The site on this bacterial HTH-type transcriptional regulator of the AnsR family posed a mixed chemical problem. Its helices exposed leucine and isoleucine right beside arginines, glutamines and acidic residues, so a binder had to cover greasy patches while leaving the polar groups either paired or in water. The binder here was a helical minibinder of 75 residues. All structures and effects on binding below were computed, and none was tested by experiment.

Target sequence: MFCDRLRACRIARNYTLQEMADAVDISLRTYQKYEGGSTFPDFSHLVKLADFLDISTDFLLERDDYLQSLGVSVDVSLKCPPRRPKSQKSRHSLRTQSAGNSAD

Starting binder: SMFEARAELSRIVNENPNATAEDFVDLVLDIPDNRLRDRFIDIYWDARKDGKITEGMSLRDAAAIVMELYEEAQQ

Backbone model:
Amino acid sequence: MFCDRLRACRIARNYTLQEMADAVDISLRTYQKYEGGSTFPDFSHLVKLADFLDISTDFLLERDDYLQSLGVSVDVSLKCPPRRPKSQKSRHSLRTQSAGNSAD
Amino acid sequence: SMFEARAELSRIVNENPNATAEDFVDLVLDIPDNRLRDRFIDIYWDARKDGKITEGMSLRDAAAIVMELYEEAQQ
Repeated sequence: MFCDRLRACRIARNYTLQEMADAVDISLRTYQKYEGGSTFPDFSHLVKLADFLDISTDFLLERDDYLQSLGVSVDVSLKCPPRRPKSQKSRHSLRTQSAGNSAD
Repeated sequence: SMFEARAELSRIVNENPNATAEDFVDLVLDIPDNRLRDRFIDIYWDARKDGKITEGMSLRDAAAIVMELYEEAQQ
């Protein structure tokens, strides 16, 4: 389920519940409802969550067959996909240096 | 600490004698220790997925299961 994948990705990225909530500018209590499955994020918050976690929205929405059809490796034994390869991120390295959080 | 973890869960259970497992997450969100709070919440959801905790279970019983699993993880 979406809530299970969201939680697994947060844990895999070693983020706190508060860090996730801050990333999309919502309360801790609202964020916990997403991980609990009682509320779904709207599309704006979904995109922000996926960007913060550095994963595809299609992964969060359980579209594994579609991702595999595009040549994206989906390891069903892993709960959260690895971050994108360095070669894709380094295409414009001068522009990405100001991000500060990239630990390539 | 183990003592602090047990004290927080005991307080929550004693203050909410008629609550159920459905209330667990909302009640532990008030714990001031962020790491302890997040750990309890993660344990709770794992236990729900495994069927060890059900929604209609009393808060006391759900908290006891969370505390037991927390202790196991600290070993």

In the starting model, helix 2 of the binder set V25 against target Q32 and L29 against target L28 and R29, while D26 and D30 formed salt bridges to that arginine. On helix 3, R37 rested on target L28, and D38 and I41 met target L17. Farther along, binder D42 paired with target R7 and R10, D46 paired with target R7, W45 lay over target R7 and G36, and K49 reached target D4. Each trial made substitutions in the incumbent, meaning the best binder so far, and was judged against it.

## Trial 1: positions 29 and 49

The predicted affinity conferred by L to M at position 29 and K to R at position 49 trailed that of the starting design by a wide margin. Binder L29 had packed against target L28 and R29, and K49 against target D4. The variant could not be placed reliably, so its contacts were unknown. Both substitutions looked conservative, but methionine is more flexible than leucine and arginine has a bulkier tip than lysine, and either could have spoiled the fit.

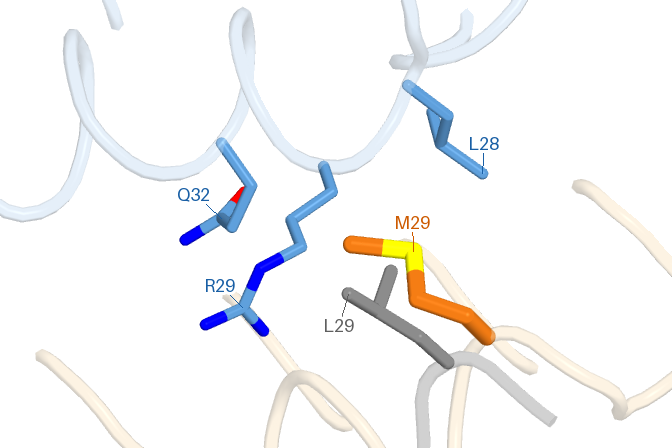
L to M at binder position 29 beside target L28, R29 and Q32, with the old side chain in gray, the new one in orange and target residues in blue. These views use one predicted model apiece and draw its polar contacts as dashes; the discussion ignores those that don't recur across predictions.

## Trial 2: positions 37, 38 and 49

For R to W at position 37, D to L at position 38 and K to Y at position 49, the computed change in binding was a large decrease. The original residues had touched target L28, L17 and D4 respectively, with D38 also hydrogen bonding to the L17 backbone. No dependable complex emerged. A leucine side chain cannot make that hydrogen bond, though the new aromatic rings were equally plausible culprits.

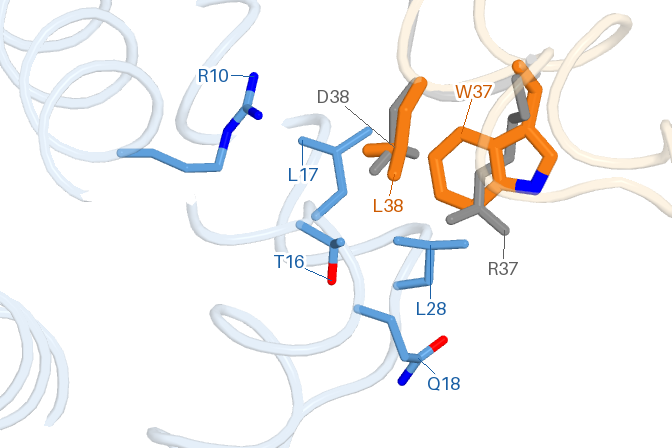
D to L at position 38 and R to W at position 37, overlaid on the earlier pose near target R10, T16, L17, Q18 and L28.

## Trial 3: positions 25, 29 and 41

The way I see it, V to F at position 25, L to A at position 29 and I to L at position 41 were a heavy loss for predicted binding. The replaced residues had formed a nonpolar surface against target Q32, L28, R29 and L17, and the variant found no clear docking position. All the replacements were hydrophobic too, which suggested that size and shape mattered somewhere in this patch.

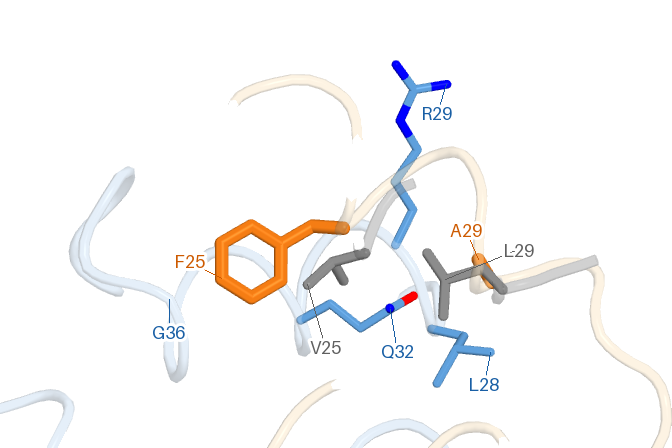
L to A at position 29 and V to F at position 25, with target L28, R29, Q32 and G36.

## Trial 4: positions 26 and 37

With D to Y at position 26 and R to Q at position 37, modeled affinity fell far below the incumbent's. Binder D26 had paired with target R29, and R37 had leaned on target L28. The new arrangement was too uncertain to read. Tyrosine cannot supply the charge for a salt bridge, but its effect could not be separated from the glutamine's.

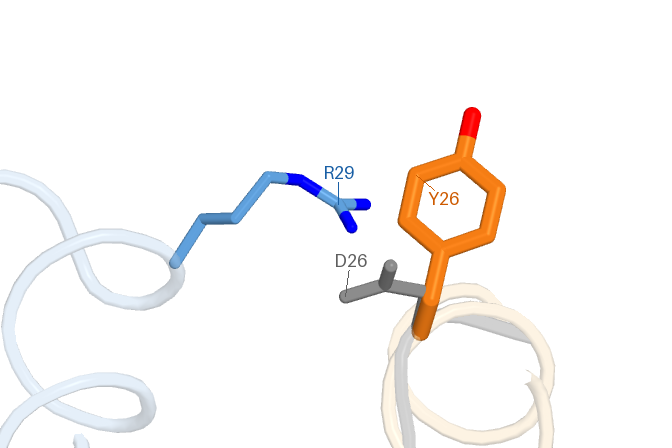
D to Y at position 26, superimposed on the earlier pose beside target R29.

## Trial 5: position 37

The predicted change in binding for R to K at position 37 was essentially none, and the incumbent stayed. Arginine had packed against target L28, whereas lysine only grazed it. Close packing there was apparently dispensable, at least when the side chain remained long and positive.

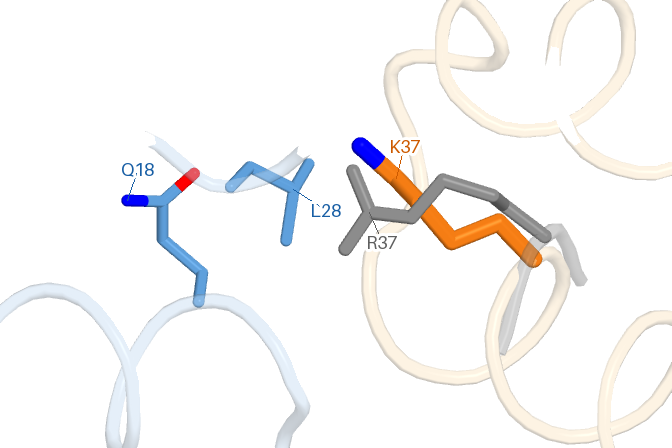
R to K at position 37, with target Q18 and L28.

## Trial 6: position 34

I read N to D at position 34 as a gain for predicted binding, and this variant became the incumbent. Asparagine had made no lasting contact with the target, and aspartate merely brushed target Q18, so the contacts did not explain the gain. Aspartate often stabilizes the beginning of a helix, and it may have done so for helix 3.

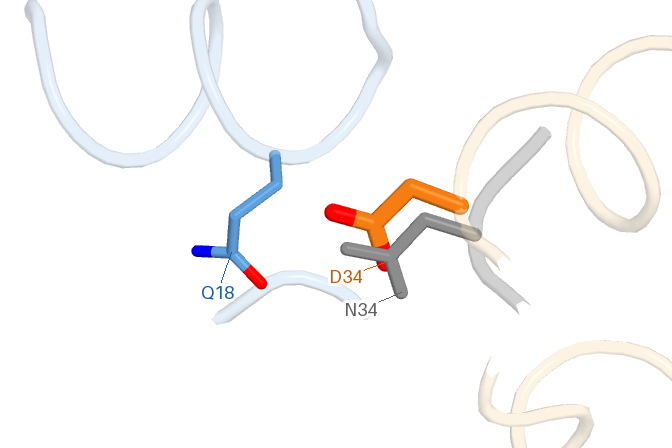
N to D at position 34, next to target Q18.

## Trial 7: position 37

The affinity expected from R to Q at position 37 alone lagged far behind that of the new incumbent. Arginine had lain against target L28, and with glutamine the binder had no trustworthy placement. Given that lysine had been tolerated, I inferred that positive charge at this position helped in this particular sequence context.

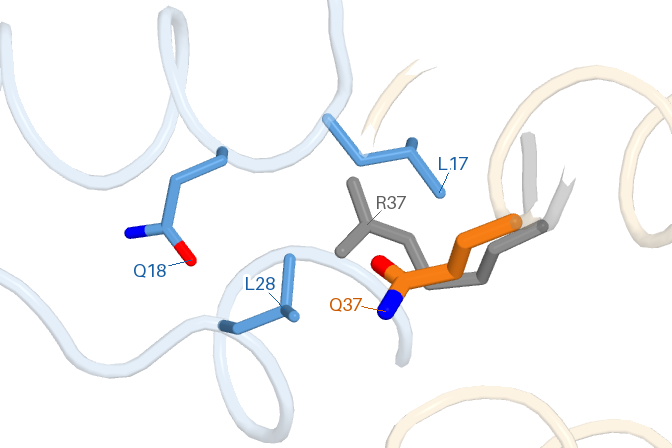
R to Q at position 37, with target L17, Q18 and L28.

## Trial 8: positions 29, 35 and 49

For L to A at position 29, R to E at position 35 and K to R at position 49, computed binding showed a steep decrease. In the incumbent, L29 had contacted target L28, R29 and Q32, R35 had lacked a steady partner, and K49 had formed a salt bridge with target D4 close to the like-charged target R7. The variant's own contacts were unresolved. Alanine may have left a gap at position 29, but the charge reversal and the larger cation could also have contributed.

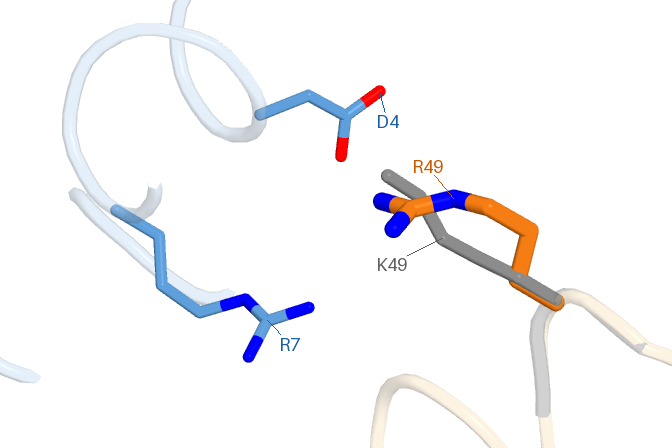
K to R at position 49, overlaid on the earlier pose with target D4 and R7.

## Trial 9: positions 29 and 35

To my eye, L to M at position 29 with R to M at position 35 was a major loss for modeled binding. Only L29 had been in steady contact, with target L28, R29 and Q32, and the variant did not dock convincingly. Suspicion again fell on losing the leucine, although that substitution was not isolated.

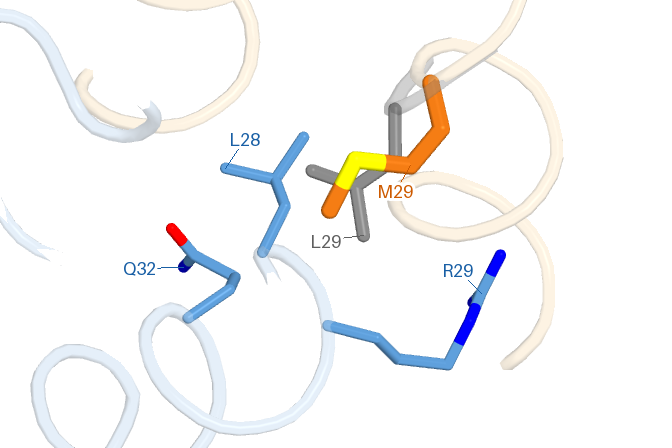
L to M at position 29, facing target L28, R29 and Q32.

## Trial 10: positions 10, 23 and 25

The predicted affinity conferred by S to A at position 10, D to E at position 23 and V to T at position 25 roughly equaled the incumbent's, so none was kept. Positions 10 and 23 had no regular target contact before or after, and threonine, similar in shape to valine, still packed against target Q32. Binder I41 gained contact with Q32 as L29 lost it, while target R29 lost its backbone hydrogen bond with binder D26 and its salt bridge with D30. The interface seemed able to absorb that rearrangement.

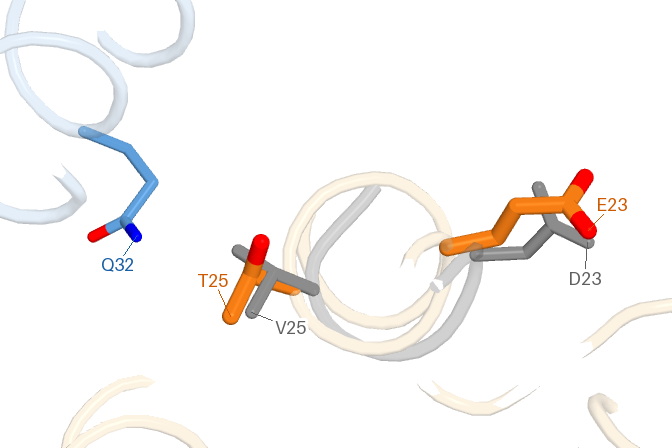
V to T at position 25 and D to E at position 23, with target Q32.

## Trial 11: position 37

The computed effect on binding of R to M at position 37 was a large decrease. Methionine packed against target L28 just as arginine had, so that contact did not account for the drop. Nonpolar packing alone appeared to be a poor replacement for a side chain with a charged, hydrogen-bonding tip.

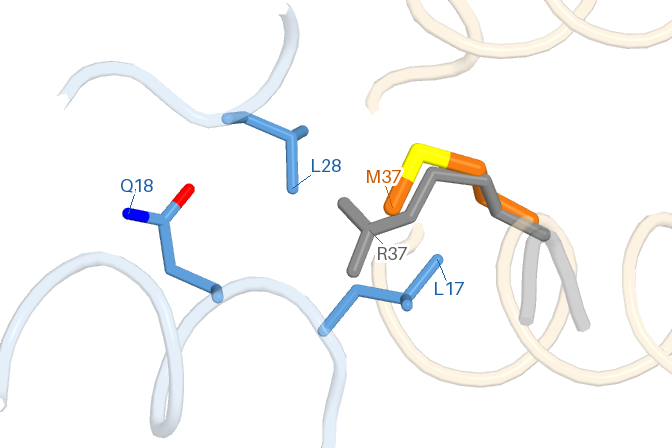
R to M at position 37, among target L17, Q18 and L28.

## Trial 12: positions 25, 30 and 34

As I see it, V to T at position 25, D to E at position 30 and D to N at position 34 added up to a loss for predicted binding. T25 stayed against target Q32, but the longer E30 did not keep the salt bridge from D30 to target R29. Binder D26 also lost its backbone hydrogen bond with R29, and L29 came off Q32. Similar losses had been tolerated in trial 10, so I suspected the removal of D34, which had helped on its own.

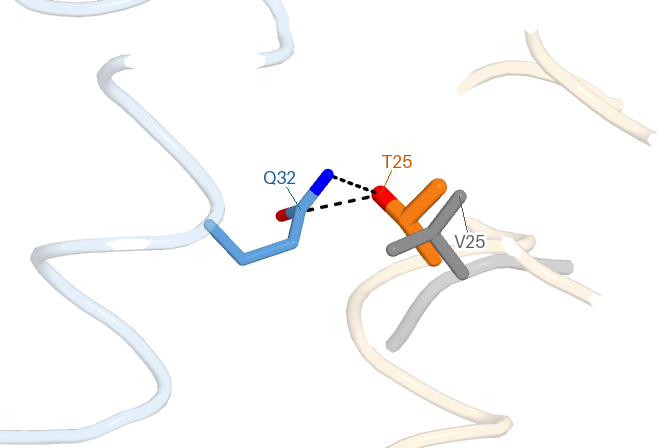
V to T at position 25, against target Q32.

## Trial 13: positions 4 and 38

The modeled affinity conferred by E to M at position 4 and D to S at position 38 exceeded the incumbent's, and both were carried forward. Position 4, on helix 1, had no steady target contact in either form. Serine preserved aspartate's packing against target T16 and L17 and its hydrogen bond to the L17 backbone. Meanwhile, binder D34 gained a hydrogen bond to T16 and settled against T16 and Q18. The smaller, neutral serine may have let this end of helix 3 sit closer, though a contribution from M4 could not be excluded.

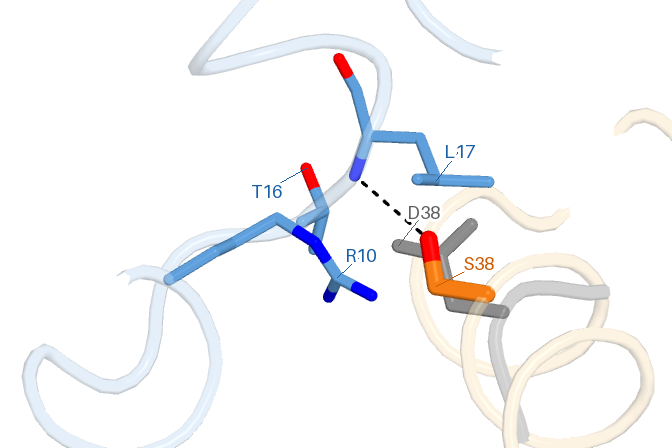
D to S at position 38, with target R10, T16 and L17.

## Trial 14: position 66

For V to I at position 66, the predicted change in binding was a decrease. Neither residue engaged the target from this spot on helix 4, so the contacts offered no explanation. The extra bulk might have disturbed the binder's own packing.

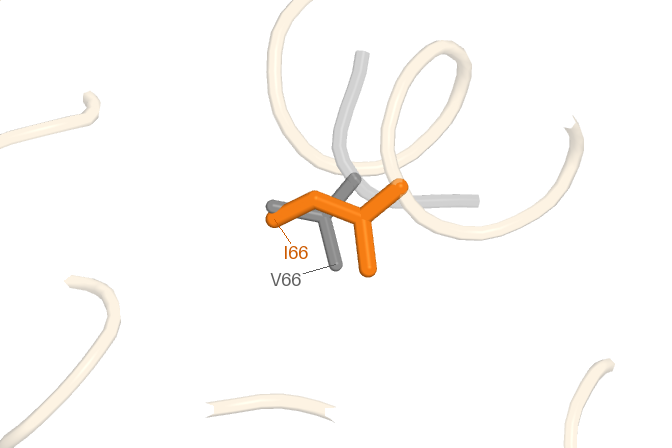
V to I at position 66, with no target residue near enough to be drawn.

## Trial 15: positions 26, 35 and 49

I took D to Q at position 26, R to Q at position 35 and K to Y at position 49 as a severe loss for computed binding. In this incumbent, R35 had hydrogen bonded to target N14, including its backbone, rested on T16 and paired with E19. Binder D26 and K49 had formed salt bridges with target R29 and D4 respectively. The variant gave no credible bound structure, plausibly because it removed complementary charges right across the interface.

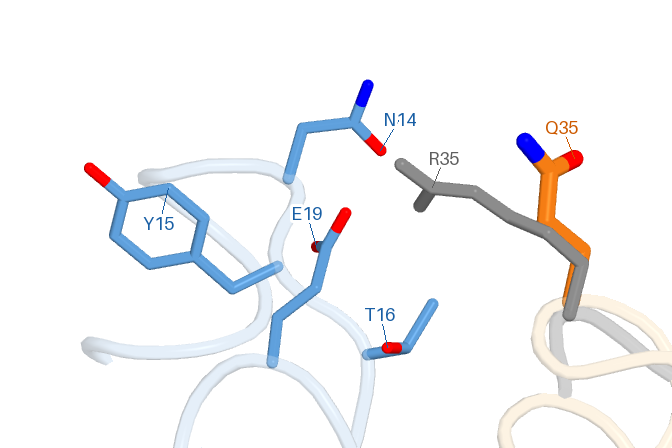
R to Q at position 35, laid over the earlier pose by target N14, Y15, T16 and E19.

## Trial 16: positions 29, 35 and 45

Expected affinity after L to D at position 29, R to H at position 35 and W to Q at position 45 fell far short of the incumbent's. The binding geometry was uncertain, and each substitution had a possible cost. Aspartate put a charge where leucine had covered target L28, histidine lacked arginine's reach toward target N14 and E19, and glutamine gave up the broad ring that had lain over target R7 and G36.

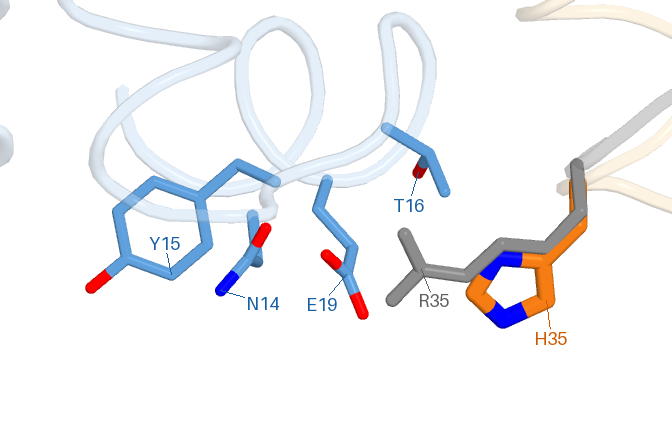
R to H at position 35, with target N14, Y15, T16 and E19.

## Trial 17: positions 25, 37 and 59

For V to T at position 25, R to Q at position 37 and L to V at position 59, the computed change in binding was an increase, and all were kept. T25 retained the packing against target Q32 and added a hydrogen bond to it. R37 had hydrogen bonded to target Q18 and packed against L28, whereas Q37 only skimmed L17 and L28. Position 59, on helix 4, remained without a steady target contact. Binder D34 lost its hydrogen bond to target T16, and S38 its packing against L17.

The same glutamine had been very damaging alone in trial 7, and T25 had brought no net gain in earlier combinations. The new hydrogen bond, V59 or the previously adopted M4 and S38 may have made the difference, but the contacts did not settle which.

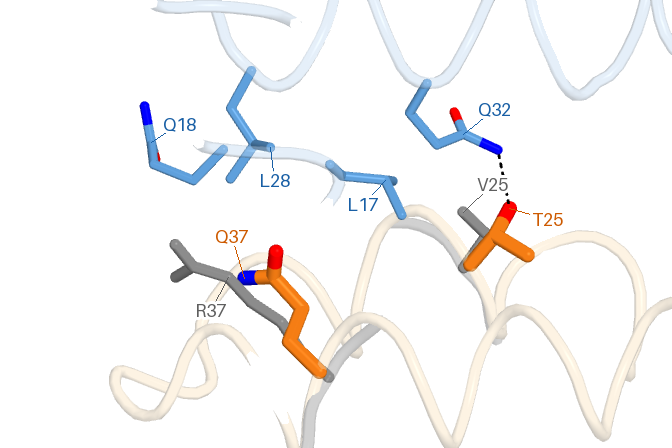
R to Q at position 37 and V to T at position 25, with target L17, Q18, L28 and Q32.

## The best design and what the predictions favored

The trial 17 variant was the best overall, with predicted binding far better than the start. It carried M4, T25, D34, Q37, S38 and V59, and its interface was modeled with confidence.

Final binder: SMFMARAELSRIVNENPNATAEDFTDLVLDIPDDRLQSRFIDIYWDARKDGKITEGMSVRDAAAIVMELYEEAQQ

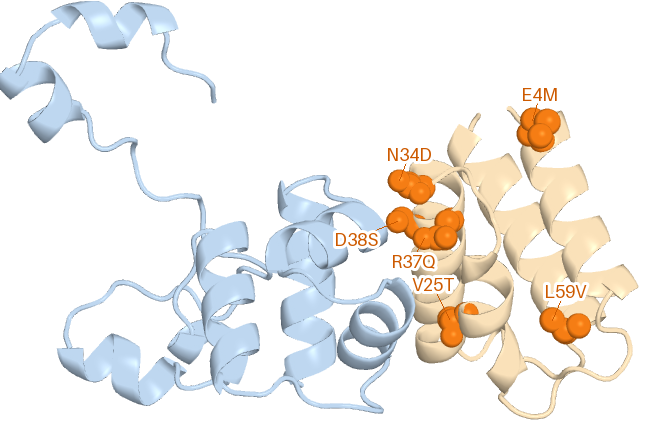
The whole final complex, with the target in pale blue, the binder in pale orange and side chains that differ from the start as orange spheres.

On binder helix 2, the predictions favored leucine at position 29 against target L28, R29 and Q32, an aspartate at 26 for target R29, and a small branched residue at 25 for target Q32. Early in helix 3, they favored aspartate at 34 beside target T16 and Q18, arginine at 35 reaching target N14 and E19, and a small hydrogen-bonding residue at 38 for the target L17 backbone. Farther along, binder D42 and D46 met target R10 and R7, and W45 covered target R7 and G36. Of these preferences, only D34 was tested by itself, and D42 and D46 were never varied.

The predictions disfavored combinations that replaced binder L29 or K49 or removed the charge of D26 or R35, as well as methionine at 37 and isoleucine at 66. Position 37 was best kept polar, with arginine or lysine acceptable early on and glutamine favored only alongside the other substitutions of the final design.